A nanobody against cyanobacterial PsbP

The surface of PsbP that this nanobody covered was mostly a set of strands, bordered by loops and a stretch of helix. The target came from Cyanobacteriota, and the sequence used may be just one domain of it.

Target sequence: MKRLFLLLLAGIAVSACSPGESVSQSTPSPASPTPLPSLPPPPTPLASPSPASPVSQTYRDPKGQFEISFPRGYTHKGTGTGVAFVSADQGFAGAVDYGSAEGSQLTSEQLETALKTEYQTRLQEVTWQATKVQPDGSVRIDWVGKDNNNNTLDAVSIVEQRGNTIYVLNLLGVNQPYQNYNQDAEAIVNSYRIQPGSPASPAPNASPASPQSSLQSPASQNSQDSQN

Starting nanobody: EVQLVESGGGLVQPGGSLRLSCTTSTSISDYISTGWYRQAPGKQRELVASILSDDSTYYADSMKGRFTISRDNARNTVFLEMNNLTTEDTAVYYCNAFRFGPGGPITMYWGQGTQVTVSS

Predicted structure:
């Protein structure tokens, strides 16, 4: 039960709840294939005003806390309090994680501070970039960093509280620029729904230069989840 | 702590074959994705193949049809079978594994690498 969200509520807790061990000699050489396309990485960078990638699979949290969808070629795995996902080329990854606010109601600044404090204790280094409170009250935090295995991270975190529950969506370019995955990230964010049986509107919208299709794959119902 | 240990590299002639192995220190079912990368001298590390937790596989286009990734869950081992090798396949080959860390950012682990040399 001791989750990122519980530590966020403390606001003062600096415990390293999840020490990343980087004792392996993994080189920090990112698998960034800047070269001629020996890899089929999806992202060709560009000033293309392309729409978000189509999604092909929907994950529905077994406790009904959220749903989220992924482009083709992604895999995902429920975590009991969220979901983890990764692209086929391993260059883009992320997670949803949620937990109790312990009866607290946090301001956007408190959510930001708690997330930053937690990540500074978990990452080898982190540099905060833009922070924006979004129209729905969620906080978007852009950052770059390194994990304890010398992987470079180019990341967006979206944190919000809904009722007594704090939700964090992390989107990470892993040894790759986040921008190589802009269309995938937009599709994932646009599909993200907190408490989908509720009238609340969860979606932190990427600025849609194009219509967001109502194309959301029906979820296959299936996940075992850890119950409280 | 997660440890990945590669083996099976060596010297092989063009047109030859090798099978690389990567043994993980924890259950392979704990990883959302495992894969093989390579880094030739003076080049960036590049993906060769990945196998996802649902057993789907992905290959870089230049490896498609020549290389096969697979896993043995009982032995906590990921394999790369490499066929019809050319001198352009000479590189250090790295195994990796992707795991979501408790309550935090996703974690990617790397092995130490094994050398493959294709030379006549």
């Amino acid at each position: 039960m001791k989750r990122l969200f519980l530590l966020l509520l403390a606001g003062i807790a600096v415990s390293a709840c999840s020490p990343g061990e980087s004792v392996s000699q993994s080189t920090p050489s990112p698998a960034s294939p800047t070269p001629l396309p020996s890899l089929p990485p999806p992202p060709t960078p560009l000033a293309s005003p392309s729409p978000a990638s189509p999604v092909s699979q929907t994950y529905r949290d077994p406790k009904g806390q959220f749903e989220i969808s992924f482009p083709r070629g992604y895999t995902h795995k429920g975590t009991g309090t969220g979901v983890a996902f990764v692209s086929a080329d391993q260059g883009f990854a992320g997670a949803v994680d949620y937990g109790s606010a312990e009866g607290s109601q946090l301001t956007s600044e408190q959510l930001e501070t708690a997330l930053k404090t937690e990540y500074q204790t978990r990452l080898q280094e982190v540099t905060w970039q833009a922070t924006k409170v979004q129209p729905d009250g969620s906080v978007r935090i852009d950052w770059v960093g390194k994990d304890n295995n010398n992987n470079t991270l180019d990341a967006v975190s979206i944190v919000e509280q809904r009722g007594n529950t704090i939700y964090v969506l992390n989107l990470l370019g892993v040894n790759q620029p986040y921008q190589n995955y802009n269309q995938d990230a937009e599709a994932i964010v646009n599909s993200y729904r907190i408490q989908p049986g509720s009238p609340a509107s969860p979606a932190p919208n990427a600025s849609p230069a194009s219509p967001q299709s109502s194309l959301q794959s029906p979820a296959s119902q299936n996940s075992q989840d850890s119950q409280n | 702590e997660v440890q990945l240990v590669e083996s099976g590299g060596g010297l092989v002639q063009p047109g030859g074959s090798l099978r690389l192995s990567c043994t993980t220190s924890t259950s392979i079912s704990d990883y959302i994705s495992t894969g093989w990368y390579r880094q030739a001298p003076g080049k960036q590390r590049e993906l060769v193949a990945s196998i996802l937790s649902d057993d789907s596989t992905y290959y870089a286009d230049s490896m498609k049809g020549r290389f096969t990734i697979s896993r043995d869950n009982a032995r906590n081992t990921v394999f790369l079978e490499m066929n019809n090798l050319t001198t352009e396949d000479t590189a250090v080959y790295y195994c990796n594994a992707f795991r979501f860390g408790p309550g935090g950012p996703i974690t990617m682990y790397w092995g130490q690498g094994t050398q493959v040399t294709v030379s006549s």

The structures and outcomes here all came from computation, and none was measured at the bench. Residues were numbered sequentially along each chain, without an antibody numbering scheme. Each variant was built on the best design so far, the parent, and compared with it.

Variant 1. With S in place of G at position 101, in the binder's CDR3, the predicted interaction with the target was strengthened. Neither residue made a lasting contact. Nearby, binder P105 came to rest against target Y119, while the backbone of binder G103 lost its hydrogen bond to target R122. Serine is less flexible than glycine, so it may have acted through the shape of the loop. This variant became the parent.

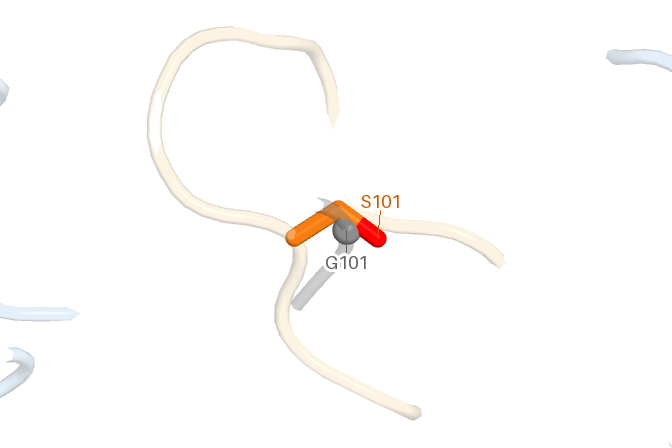
G to S at position 101, with the old side chain in gray and the new in orange; target residues, blue in these close-ups, are too distant to be drawn here. Dashes in these pictures mark polar contacts in a single prediction; the text goes by what most predictions agree on, which may be fewer bonds.

Variant 2. When CDR3 took F to G at position 100, predicted binding went up. The phenylalanine had lain against target T79 and A84, whereas glycine only grazed A84. Binder I32 also lost target H76 and F85, and binder P105 lost target Y119. These losses did not explain the gain, though a loop freed of a bulky ring may have settled more easily. The replacement was kept.

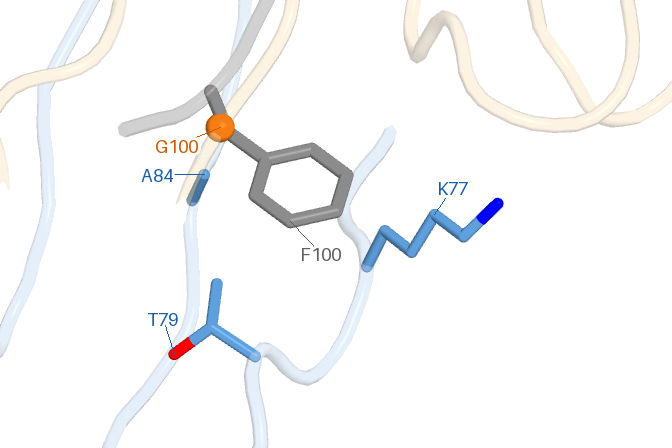
F to G at position 100, with target K77, T79 and A84.

Variant 3. Taken together, G to F at position 103 and I to S at position 106 appeared to disfavor predicted binding strongly. The new CDR3 ring met target L4 and D97, and its backbone hydrogen-bonded to target D97 and R122. But where isoleucine had covered target A84, A93 and G94, serine only brushed the surface. The binder shifted, and its CDR2 lost contacts with target T75 and A88. Either the added bulk or the loss of a nonpolar side chain could have been responsible, and neither was carried forward.

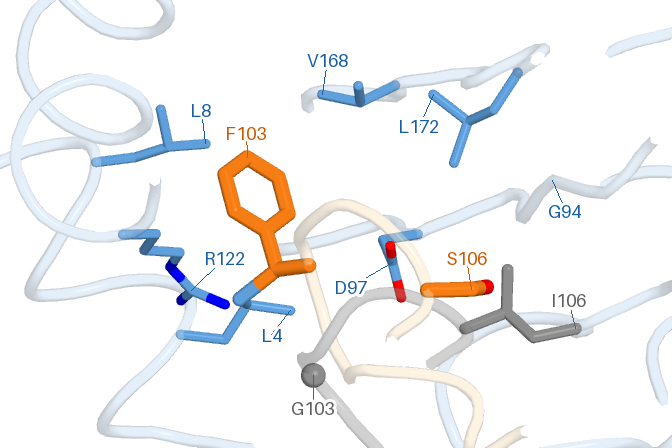
G to F at position 103 and I to S at position 106, with target L4, G94, D97, R122 and L172.

Variant 4. Against the parent, P to L at position 105 was computed to be positive for binding. Proline had touched target R122, and leucine reached Y119 as well, in the same helical region. The binder moved, and its S101 and P102 formed hydrogen bonds to target R122, while its G103 backbone formed one to target Y119. Removing proline's backbone constraint may have mattered as much as adding leucine's side chain. This became the new parent.

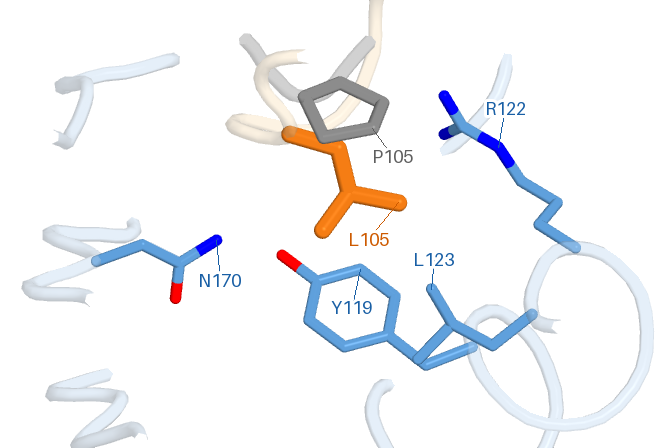
P to L at position 105, with target Y119, R122, L123 and N170.

Variant 5. Introducing G to A at position 104 left the binder's predicted affinity essentially unchanged. The CDR3 backbone kept its hydrogen bond to target N170, and the added methyl group touched target A95, V96, V168 and N170. There was apparently room for it, but the extra contact brought no clear benefit, so glycine stayed.

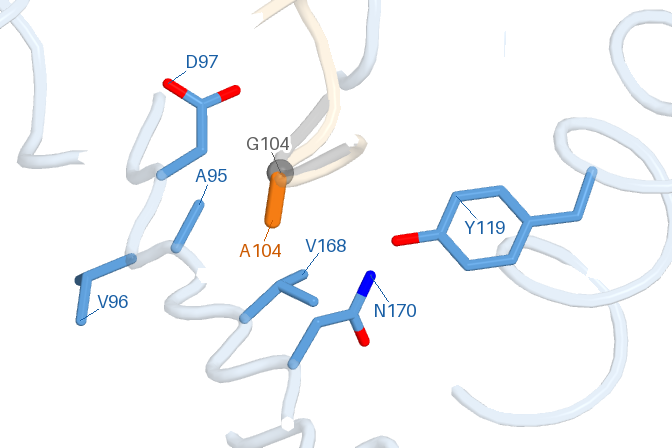
G to A at position 104, with target A95, V96, V168 and N170.

Variant 6. In the variant with P to I at position 102, the modelled interaction was weakened. The backbone hydrogen bond to target R122 survived, but proline's contact with target M1 disappeared. So did the hydrogen bonds from binder S101 to target R122 and from binder G103 to target D97. Isoleucine branches close to the backbone and may have suited this part of CDR3 poorly. The parent was retained.

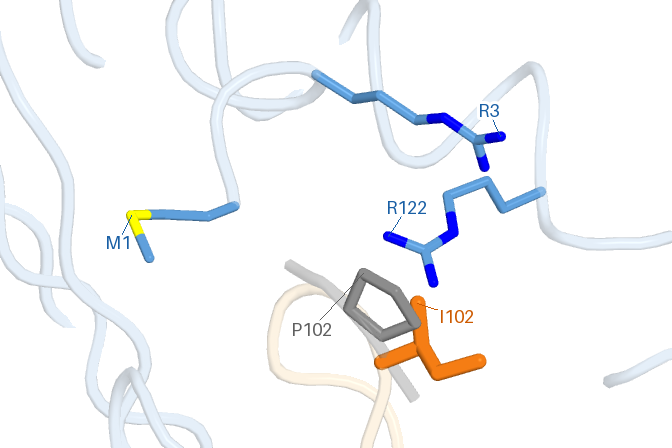
P to I at position 102, with target M1, R3 and R122.

Variant 7. With S to A at position 33 and T to D at position 107, predicted binding stayed put. In CDR1, alanine gave up serine's hydrogen bond to target Q90, but binder S50 formed one, perhaps compensating. In CDR3, threonine had only skimmed target D147 and N149, and aspartate found no regular partner. The pair was not adopted.

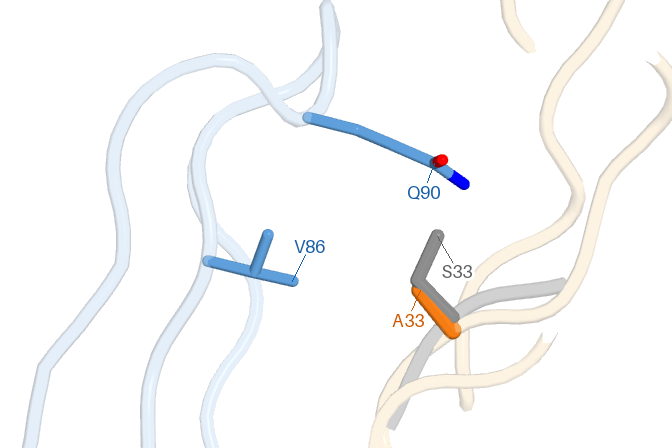
S to A at position 33, with target V86 and Q90.

Variant 8. Taken on its own, S to Y at position 50 appeared to disfavor modelled binding heavily. Like serine, this CDR2 tyrosine hydrogen-bonded to the backbone of target A88 and lay against target Q90. Around it, however, binder I32, L47 and S53 lost their respective contacts with target V86, D89 and T75. The large ring probably disturbed the fit around this target loop, and it was discarded.

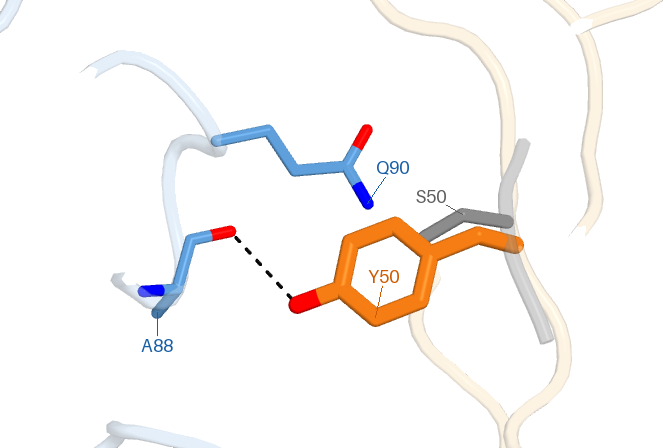
S to Y at position 50, with target A88 and Q90.

Variant 9. Combining L to F at position 52 with M to I at position 108 was computed to favor binding over the parent. In CDR2, phenylalanine kept leucine's contacts with target T75 and A88 and added V86 and S87. In CDR3, isoleucine preserved the backbone hydrogen bonds to target N149 and N151 and also reached target V174. Binder I32 gained contacts too, although binder S50 and S53 each lost a hydrogen bond. Broader nonpolar coverage plausibly helped, but the two contributions could not be separated. Both were carried forward.

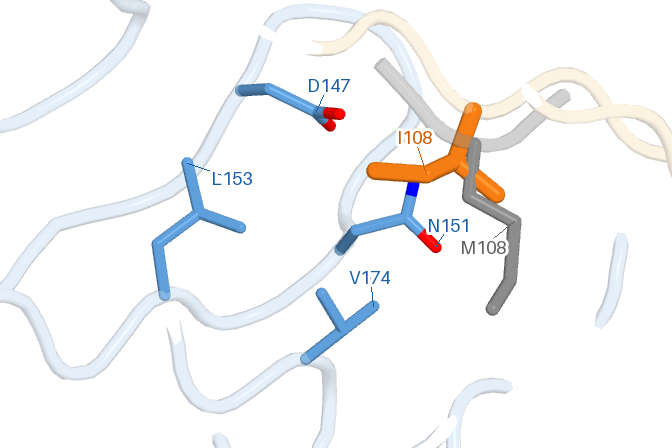
M to I at position 108, with the old binder overlaid on the new pose and target D147, N151, L153 and V174 drawn.

Variant 10. Putting L to G at position 105 into the binder left its expected affinity about the same. Leucine's contacts with target Y119, R122 and W143 vanished, and the glycine backbone hydrogen-bonded to target D97. The binder shifted, losing CDR3 hydrogen bonds to target R122, Y119 and N170 while finding contacts at target T79, A88 and A93. This suggested that the earlier gain had owed more to removing proline than to leucine itself. The parent kept its leucine.

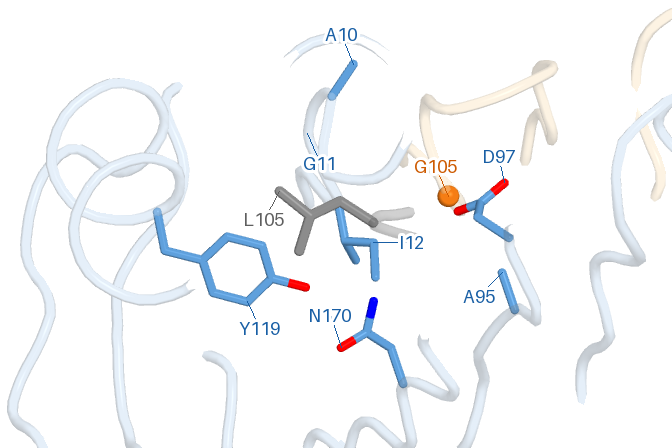
L to G at position 105, with target A95, D97, Y119 and N170.

Variant 11. In the variant with P to E at position 102, the predicted interaction was preserved. Both residues hydrogen-bonded to target R122 through the backbone, and glutamate added no salt bridge. Proline thus seemed dispensable, and isoleucine's penalty may have reflected its particular shape, although the parent had changed in between. Glutamate was not taken up.

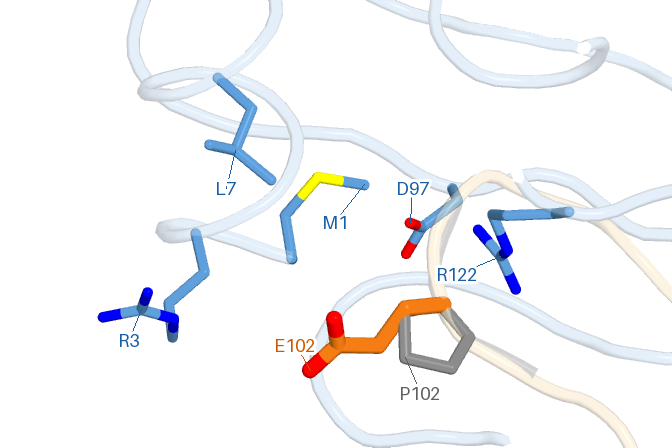
P to E at position 102, with target M1, R3, D97 and R122.

Variant 12. After I to L at position 106, computed binding held steady. Isoleucine had touched target G94 and L172, while leucine touched A93 and G94. Either nonpolar shape seemed adequate against these strands, and isoleucine remained.

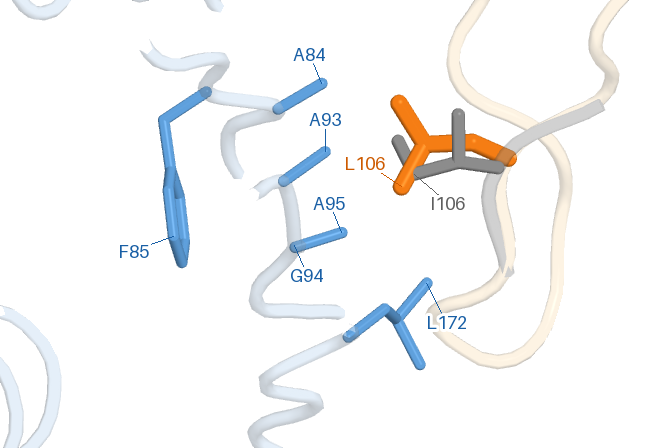
I to L at position 106, with target A93, G94 and L172.

Variant 13. By itself, G to L at position 35 appeared to disfavor predicted binding sharply. This CDR1 glycine had made only faint contact with target Q90, whereas leucine pressed against it. Binder Y37 lost its hydrogen bond to Q90, binder S50 lost its contact with that residue, and binder Y58 lost target D89. Leucine probably took up space that the glutamine needed, and it was dropped.

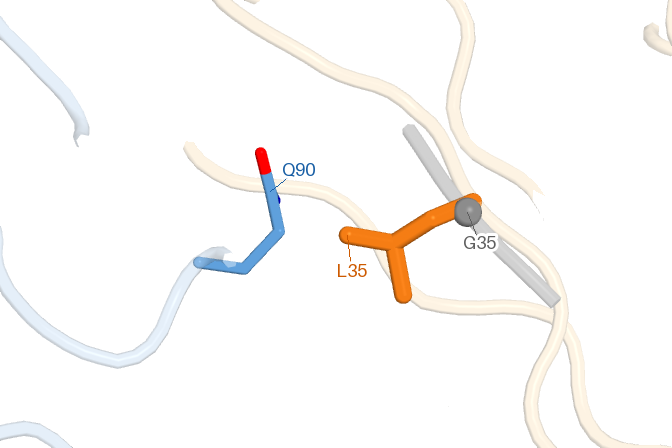
G to L at position 35, with target Q90.

Variant 14. Compared with the parent, S to A at position 33, this time alone, was computed to be flat for binding. Again the hydrogen bond to target Q90 disappeared, and again binder S50 supplied one. Neighboring hydroxyl groups apparently could stand in for each other. The parent was unchanged.

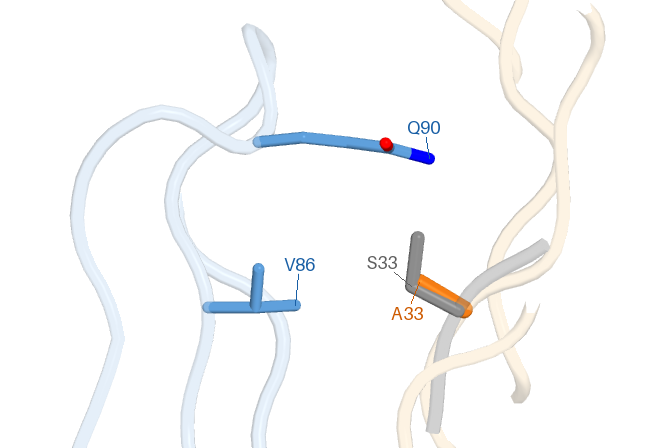
S to A at position 33, with target V86 and Q90.

Variant 15. Introducing F to M at position 98 and I to V at position 108 made no clear difference to predicted affinity. In CDR3, methionine kept the contacts with target V86, Q90 and V174 but lost A93, which binder I106 picked up. Valine lost target V174 but held the backbone hydrogen bonds to target N149 and N151. These nonpolar replacements seemed tolerable together, but were not kept.

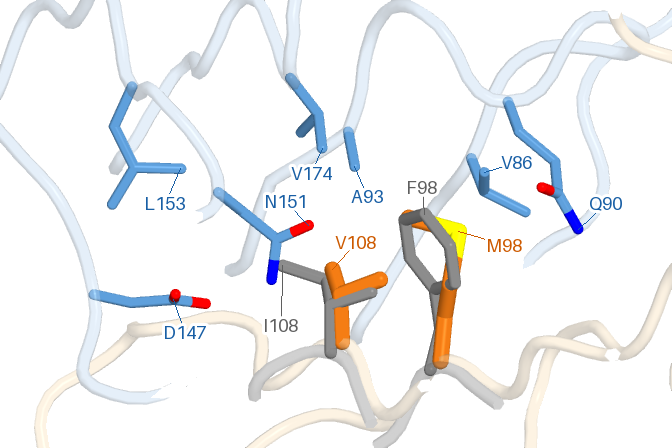
F to M at position 98 and I to V at position 108, with target V86, Q90, A93, N151 and V174.

The best design overall was variant 9, carrying L to F at position 52, F to G at 100, G to S at 101, P to L at 105 and M to I at 108. It was predicted to bind far better than the starting nanobody, with a confidently modelled interface.

Final nanobody: EVQLVESGGGLVQPGGSLRLSCTTSTSISDYISTGWYRQAPGKQRELVASIFSDDSTYYADSMKGRFTISRDNARNTVFLEMNNLTTEDTAVYYCNAFRGSPGGLITIYWGQGTQVTVSS

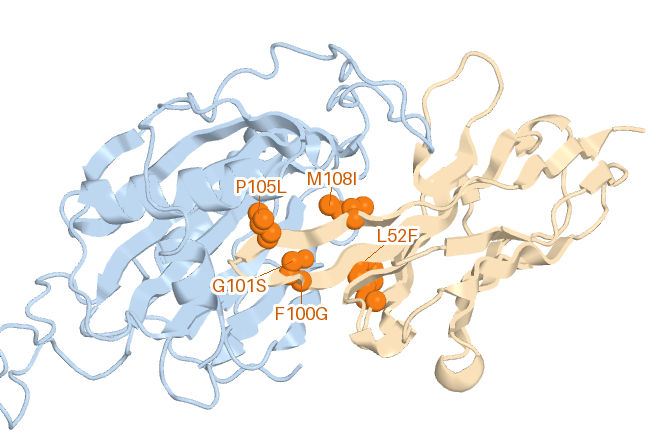
The whole final complex, with the target in pale blue, the binder in pale orange and the side chains that differ from the start as orange spheres.

The predictions favored a binder that covered the target's strands with nonpolar side chains, as binder I32, F52, F98, I106 and I108 did across target T75, V86, G94, L172 and V174. They also favored room for target Q90, with glycine at binder position 35, a small residue at 50 and hydrogen-bond partners such as binder Y37 and N96 around it. In CDR3, they favored glycine over phenylalanine at 100, serine over glycine at 101 and leucine over proline at 105, where glycine did about as well. That loop reached target D97, Y119, R122, N149, N151 and N170 with backbone hydrogen bonds. The changes to avoid were isoleucine at binder position 102, phenylalanine at 103 combined with serine at 106, and bulky side chains at 35 or 50, which crowded the space around target Q90.